# Editing a nanobody against MsrB

The target is bacterial peptide methionine sulfoxide reductase MsrB.

Target sequence: MTRAFLFAAALLAALPAAAQTTAKRSDADLRRALTPLQYEVTQHAATETPFRNAFWDNHRAGIYVDIVSGEPLFSSLDKFDSGTGWPSFTRPLEPTNIKQNVDRELGMVRTEVRSTHANSHLGHLFDDGPAPTGLRYCINSASLRFVPVDSLQALGYGKYAAAFKAKR

Starting nanobody, numbered sequentially along the chain: EVQLVESGGGLVQAGGSLRLFCAASGFTISDDDIAWLRQAPGKRREWVALILPDGSTLYADSVKDRFTISRDNAKNTVSLQMNSLKPEDTAIYFCARPYEGMSFLWGQGTQVTVSS

Folding the sequences together gives this model.
């Protein structure tokens, strides 16, 4: 009976483009899709090595999206060299895609930041940043995928392209 | 208690050399990443060099091939050999230990002044 092949082919064609959605994934799917470092950072709040990560010194124009969900998080327009060895931003690109957890341990107040839809650990928020916000979103590169400005339209992020047309 | 203490700073002529030292107490320096950073007057702190527990080293482009970070496990110290010094290298130099939550343990700093 050849009807089982048509059903299987229809299921494969119906698979969502999970890298372009905010759908939650199983732990098994995450372990397959992510490198060990990406998994430990996003799922278990590990901190990557400073100065030895993909984006601490990335100066290319574009946006940074969640490695799990693809949800937009930060823009190169808000990126600055913090001197700390992790990519740092003065504000989020999409504030509704960032959530904060305050941690008061060992007499210190630390603000963890996570993505809203994937709930990935991203990094920490500090109040020692530069103008205009005074804030430093200190983010693990392992939680991010970089989308260069030339790829925004093709990858479904075209709504952000206009901000780069005025850049000097 | 856990501390990092820098030493070896001073005044040196352009083209000269200087060696800085970072002594650790309260922890074993070979178990951690150790960085050198510097801060020039009126500027933000910037990274200079990093040594990892496996002995790997990384350098900022501005100091590559002129500076060498190394570790002496017997003395529980990290050092920074600075050659071909330029006036632009004038800064307070700090050693630092990165730790969880994207924080650093800092030393007090040592002044390096490079005269032209």
């Amino acid at each position: 009976m050849t009807r089982a092949f048509l059903f299987a082919a229809a299921l494969l064609a119906a698979l969502p483009a999970a890298a372009q959605t905010t759908a939650k994934r199983s732990d098994a799917d995450l372990r397959r899709a992510l490198t060990p470092l990406q998994y430990e950072v996003t799922q278990h709040a590990a901190t990557e090595t400073p100065f030895r990560n993909a984006f601490w010194d990335n100066h290319r124009a574009g946006i940074y999206v969640d490695i799990v969900s693809g949800e937009p998080l930060f823009s190169s327009l808000d990126k600055f060299d913090s001197g700390t060895g992790w990519p740092s931003f003065t504000r989020p690109l999409e504030p509704t895609n960032i959530k904060q957890n305050v941690d008061r341990e060992l007499g210190m107040v630390r603000t963890e930041v996570r993505s809203t839809h994937a709930n990935s650990h991203l990094g920490h928020l500090f109040d020692d940043g530069p103008a205009p916000t005074g804030l430093r979103y200190c983010i693990n590169s392992a939680s991010l995928r970089f989308v260069p400005v030339d790829s925004l339209q093709a990858l479904g992020y075209g709504k952000y392209a206009a901000a780069f047309k005025a850049k000097r | 208690e856990v501390q990092l203490v820098e030493s070896g700073g001073g005044l040196v002529q352009a083209g000269g050399s200087l060696r800085l030292f970072c002594a650790a107490s309260g922890f074993t320096i070979s178990d951690d990443d150790i960085a050198w950073l510097r801060q020039a007057p009126g500027k933000r702190r910037e990274w200079v060099a990093l040594i990892l527990p496996d002995g790997s080293t990384l350098y900022a482009d501005s100091v590559k091939d002129r500076f060498t970070i190394s570790r002496d496990n017997a003395k529980n110290t990290v050092s920074l050999q600075m050659n071909s010094l330029k006036p632009e290298d004038t800064a307070i130099y700090f050693c630092a230990r990165p730790y969880e939550g994207m924080s650093f343990l800092w030393g007090q700093g040592t002044q390096v002044t490079v005269s032209s």

Every structure and every effect on binding here is computed by a prediction model, not measured.

## D33H

The binder's D33, in CDR1, only grazes target T49 and P50. What does histidine do there?

Prediction: The modelled interface deteriorates relative to the starting design. The mutant has no reliable pose, so its contacts cannot explain why.

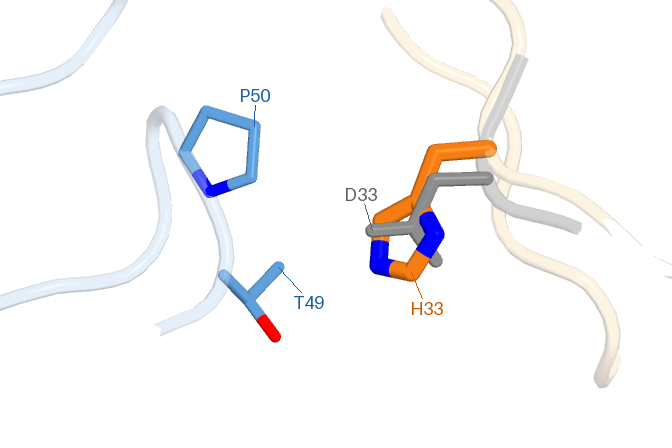
D33H near target T49 and P50, with the old side chain gray, the new one orange and target residues blue. Throughout, dashed lines are the polar contacts of just the one model drawn; the description keeps to bonds found in a majority of the models.

## S56W

In CDR2, S56 makes faint contact with target R52. How does tryptophan compare?

Prediction: This edit is expected to reduce affinity sharply. No dependable placement emerges; perhaps the large ring lacks room.

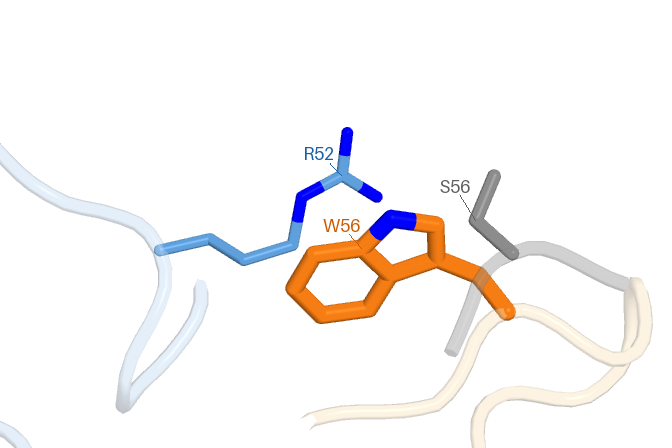
S56W beside target R52.

## L50F

The binder's L50, in CDR2, lightly brushes target T49 and P50. What happens with phenylalanine?

Prediction: The modelled interface deteriorates. F50 does rest against target T49, P50 and F51, so the added contacts leave the result unexplained. Touching more of the target is not automatically a gain.

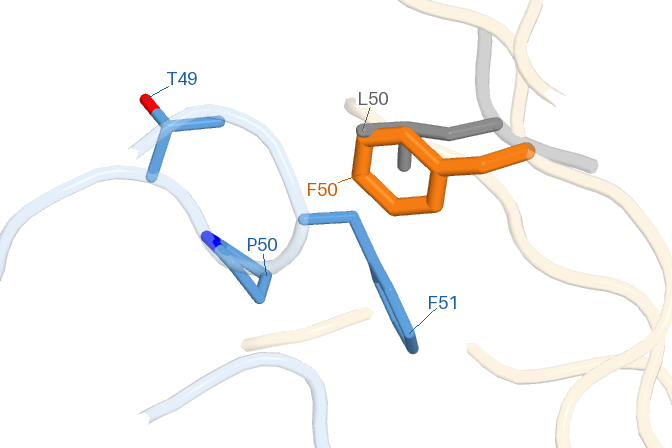
L50F with target T49, P50 and F51.

## M102L

M102, in CDR3, nestles among target W86, G123, F126, C138, I139 and N140. What if it becomes leucine?

Prediction: A large drop in affinity is expected, and the binder cannot be placed with confidence. Both residues are hydrophobic, suggesting that this pocket depends on methionine's slender, flexible shape.

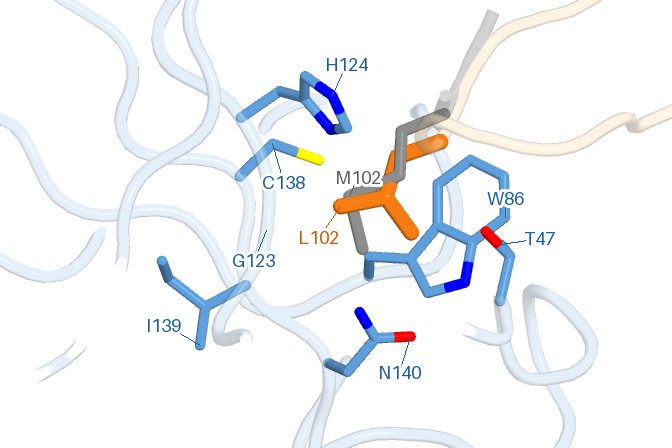
M102L among target residues including W86, C138 and I139.

## F104R

The ring of CDR3's F104 lies against target T84 and W86. How does arginine fare?

Prediction: The edit is expected to reduce affinity. The pose shifts, and R104 hydrogen-bonds to the backbone of target S82 and D128 but sits near the target's positive R136. Binder positions 102 and 104 both lose their packing with W86. That loss and charge repulsion probably outweigh the new bonds.

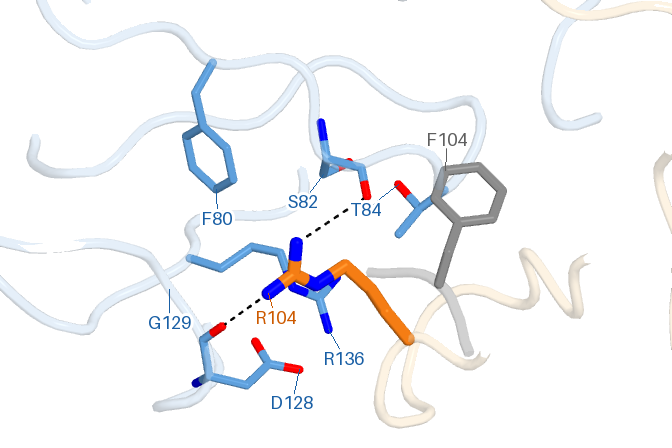
F104R near target S82, T84, D128 and R136, with the old binder laid onto the new pose.

## G101Y

G101, in CDR3, skims target T47, R110, H124 and F126. What does tyrosine change?

Prediction: The modelled interface deteriorates. Y101 leans on target R110 and H124, but the binder's E100 loses its backbone hydrogen bond to R110, a cost the packing apparently does not repay.

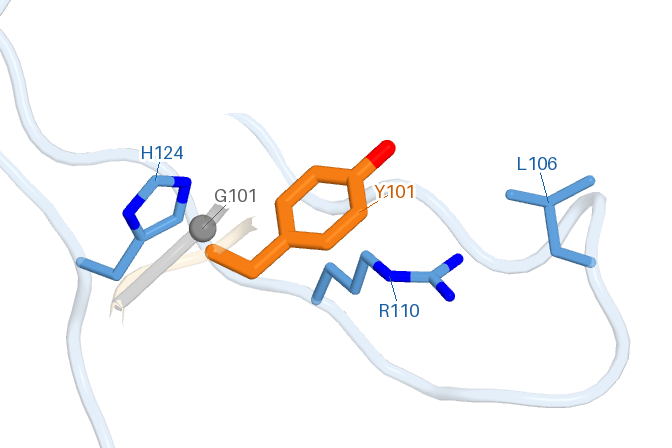
G101Y with target L106, R110 and H124.

## G101N

The working design is still the starting sequence, with G101 loosely touching those same target residues. What about asparagine?

Prediction: The modelled interface improves, and G101N enters the working design. Like tyrosine, N101 meets target R110 and H124, and binder E100 loses its bond to R110. This time, though, E100 forms hydrogen bonds with target T47. These may make the difference, even as binder R44 gives up its bond to the backbone of target D81.

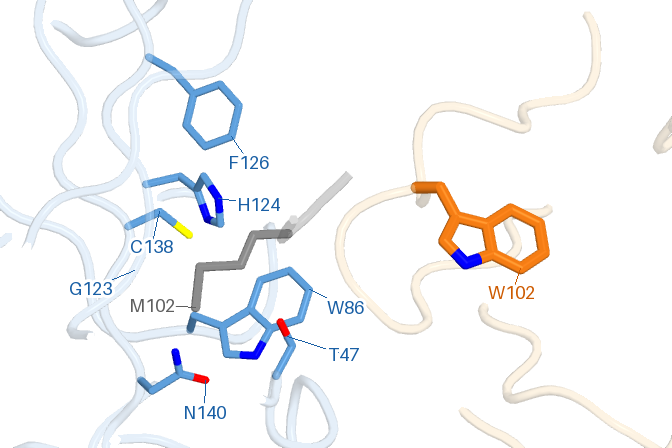
M102W near target W86, F126 and C138, with the mutant laid onto the earlier pose.

That figure belongs to M102W, an edit tested on the starting design just before G101N.

## M102W

In the starting design, M102 occupies the pocket around target W86, F126 and C138. How does tryptophan compare?

Prediction: The modelled interface deteriorates severely, with no trustworthy pose. The rigid double ring is probably too bulky, and only the subsequent G101N edit is carried forward.

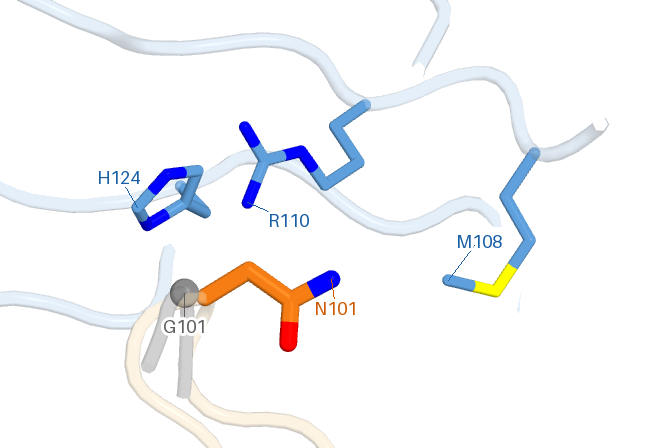
G101N with target M108, R110 and H124.

## M102L on the G101N design

With N101 in place, binder M102 contacts target T47 as well as its earlier pocket partners. What does leucine do in this setting?

Prediction: Again, the edit is expected to reduce affinity greatly, and the pose is uncertain. The neighboring asparagine does not seem to make the pocket more tolerant of a branched side chain.

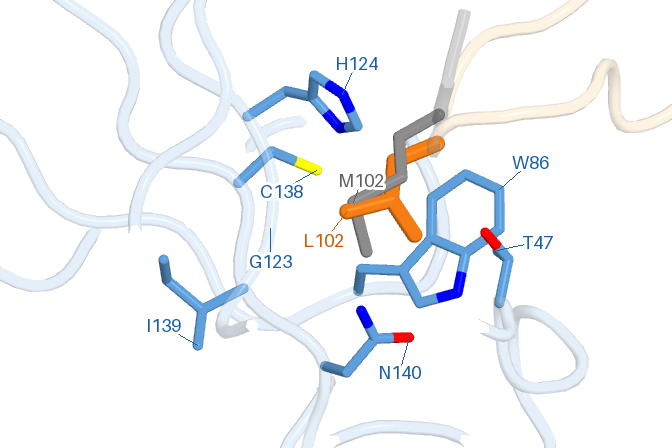
M102L amid target T47, W86, C138 and their neighbors.

## M102E

Binder M102 sits against target W86, F126 and I139, among others. What follows from substituting glutamate?

Prediction: The modelled interface deteriorates drastically, leaving no convincing placement. Glutamate has roughly methionine's reach, but burying a charge among these largely nonpolar groups is likely costly.

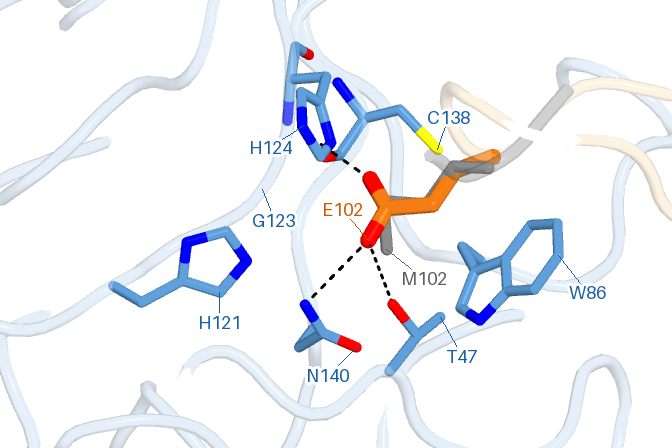
M102E with target residues including W86, H121, H124 and C138.

## F104N

In the working design, F104 still rests on target T84 and W86. How does asparagine behave here?

Prediction: Expected affinity falls steeply. N104 touches target T84 and hydrogen-bonds to the backbone of G83, but no longer packs against W86. The binder shifts, losing E100's bonds to target T47 and N101's packing with target H124. Together with F104R, this suggests that the aromatic ring helps hold CDR3 in position.

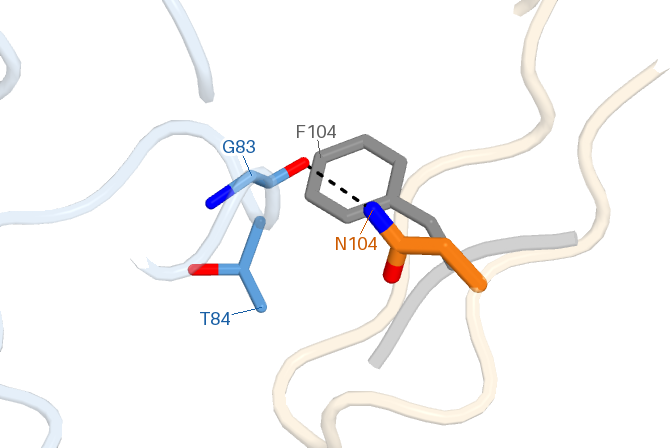
F104N near target G83 and T84, with the old binder laid onto the new pose.

## E100K

CDR3's E100 hydrogen-bonds to target T47 through both backbone and side chain. What does reversing its charge with lysine do?

Prediction: The modelled interface is essentially unchanged in quality, and the working design keeps E100. K100 retains the backbone bond to T47, so the glutamate side chain's bonds appear dispensable.

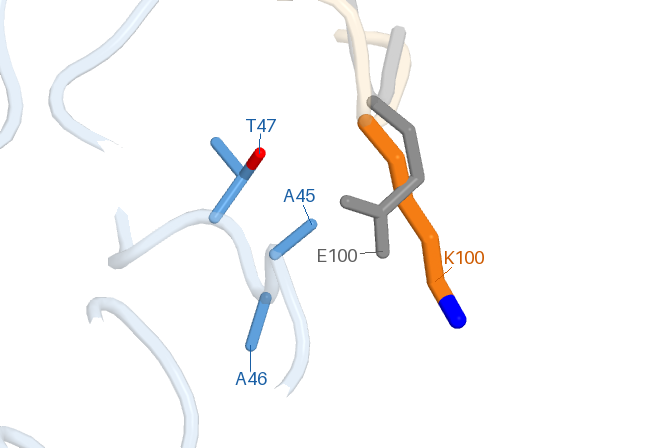
E100K beside target A45, A46 and T47.

## S103W

S103, in CDR3, has only a glancing contact with target F126. What happens when it becomes tryptophan?

Prediction: This is expected to reduce affinity substantially. No reliable pose is found, though a bulky ring between binder M102 and F104 could plausibly unseat both.

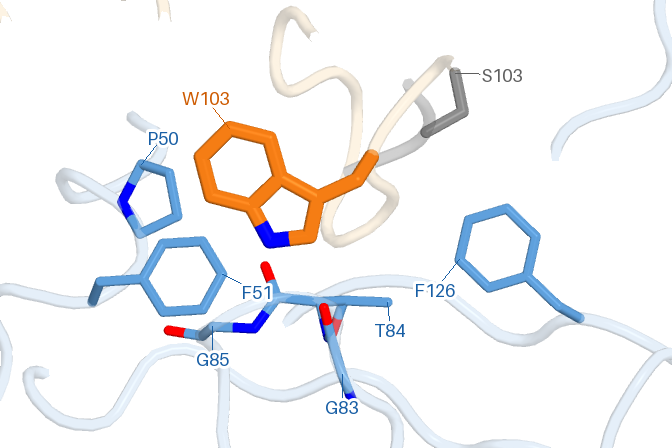
S103W near target P50, F51, T84 and F126, with the mutant laid onto the earlier pose.

## N101L

The binder's N101 lies against target R110 and H124. How does leucine, similar in size but nonpolar, compare?

Prediction: The modelled interface deteriorates markedly. L101 moves over to target P50, F51 and W86. Binder P98 gains packing with W86 and M102 a backbone bond to target R136, but E100 loses its bonds to T47 and M102 its packing with G123. Leucine may be drawing the loop out of place toward a hydrophobic patch.

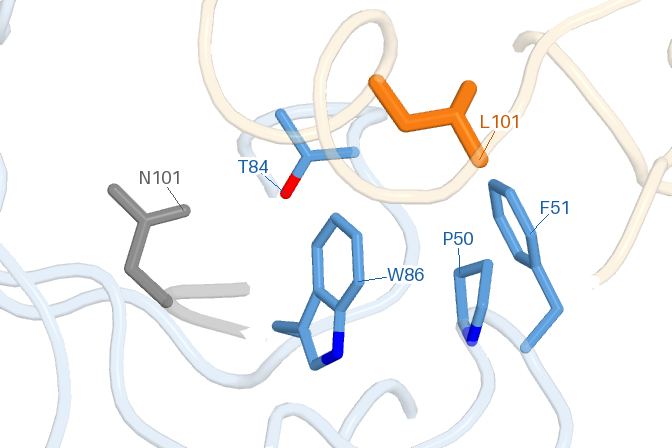
N101L near target P50, F51, T84 and W86, with the old binder laid onto the new pose.

## L52D

In CDR2, L52 scarcely reaches target T49 and R52. What does aspartate do here?

Prediction: The edit is expected to enhance affinity, and it joins G101N in the working design. D52 forms a salt bridge with target R52, while binder L50 settles against target T49 and P50, and binder L58 against F51. Pairing opposite charges seems to seat CDR2 more closely.

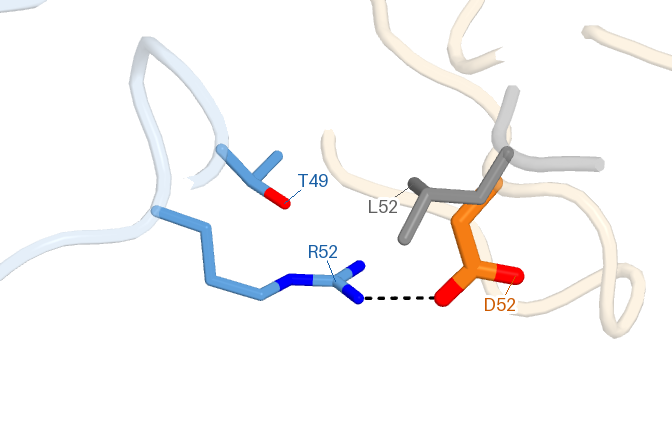
L52D with target T49 and R52.

## L58D

CDR2's L58 now presses against target F51 and R52. What if it also becomes aspartate?

Prediction: The modelled interface improves, and the edit is kept. D58 gives up F51 but stays against target R52 and forms a salt bridge with it. Binder D52 gains packing with that arginine, and binder S56 a backbone hydrogen bond to it. This polar network probably outweighs the lost hydrophobic contact.

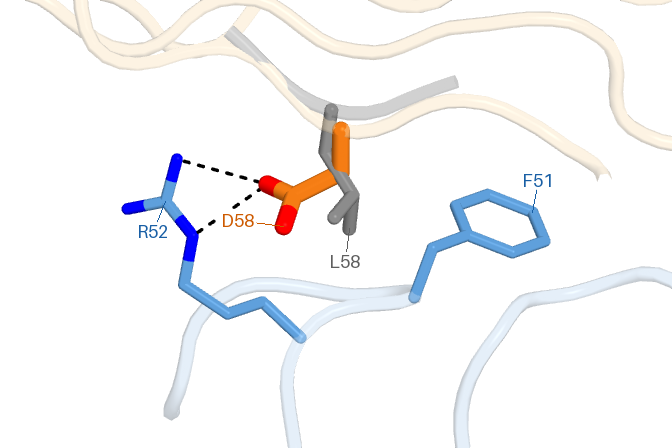
L58D with target F51 and R52.

## G101N+L52D+L58D

The best design overall carries G101N+L52D+L58D. Its modelled interface improves greatly over the start and is predicted with confidence.

Final sequence: EVQLVESGGGLVQAGGSLRLFCAASGFTISDDDIAWLRQAPGKRREWVALIDPDGSTDYADSVKDRFTISRDNAKNTVSLQMNSLKPEDTAIYFCARPYENMSFLWGQGTQVTVSS

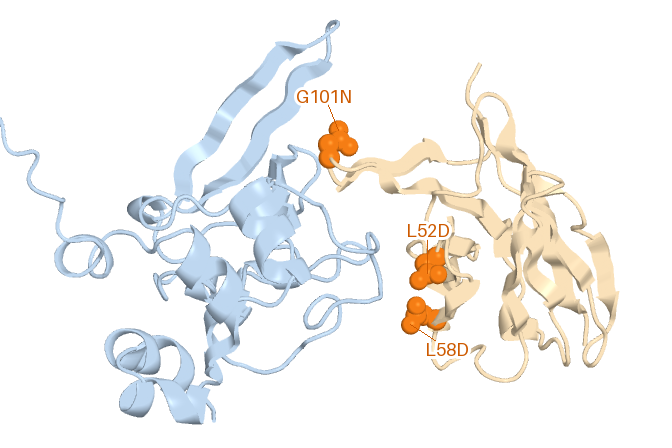
The final complex, with the target pale blue, the binder pale orange and the side chains changed by G101N+L52D+L58D as orange spheres.

## What MsrB wants from a binder

The predictions favor a hydrophobic anchor in CDR3: methionine at 102 in the pocket around target W86, F126 and C138, and phenylalanine at 104 against target P50, T84 and W86. Beside it, they favor a small polar asparagine at 101. Position 100 accepts glutamate or lysine, either bonding to target T47 through its backbone.

In CDR2, the preference is for aspartates at 52 and 58, paired with target R52. Binder D33 and L50 meet the target's T49–P50 stretch. In the framework, W47 rests on target F51 and W56, and R44 again bonds to the backbone of D81, though neither is tested by an edit.

The modelling argues against leucine, tryptophan or glutamate at 102, arginine or asparagine at 104, and tyrosine or leucine at 101. It also disfavors the rings tried at 33, 50, 56 and 103: a light contact need not mean that a larger side chain will help.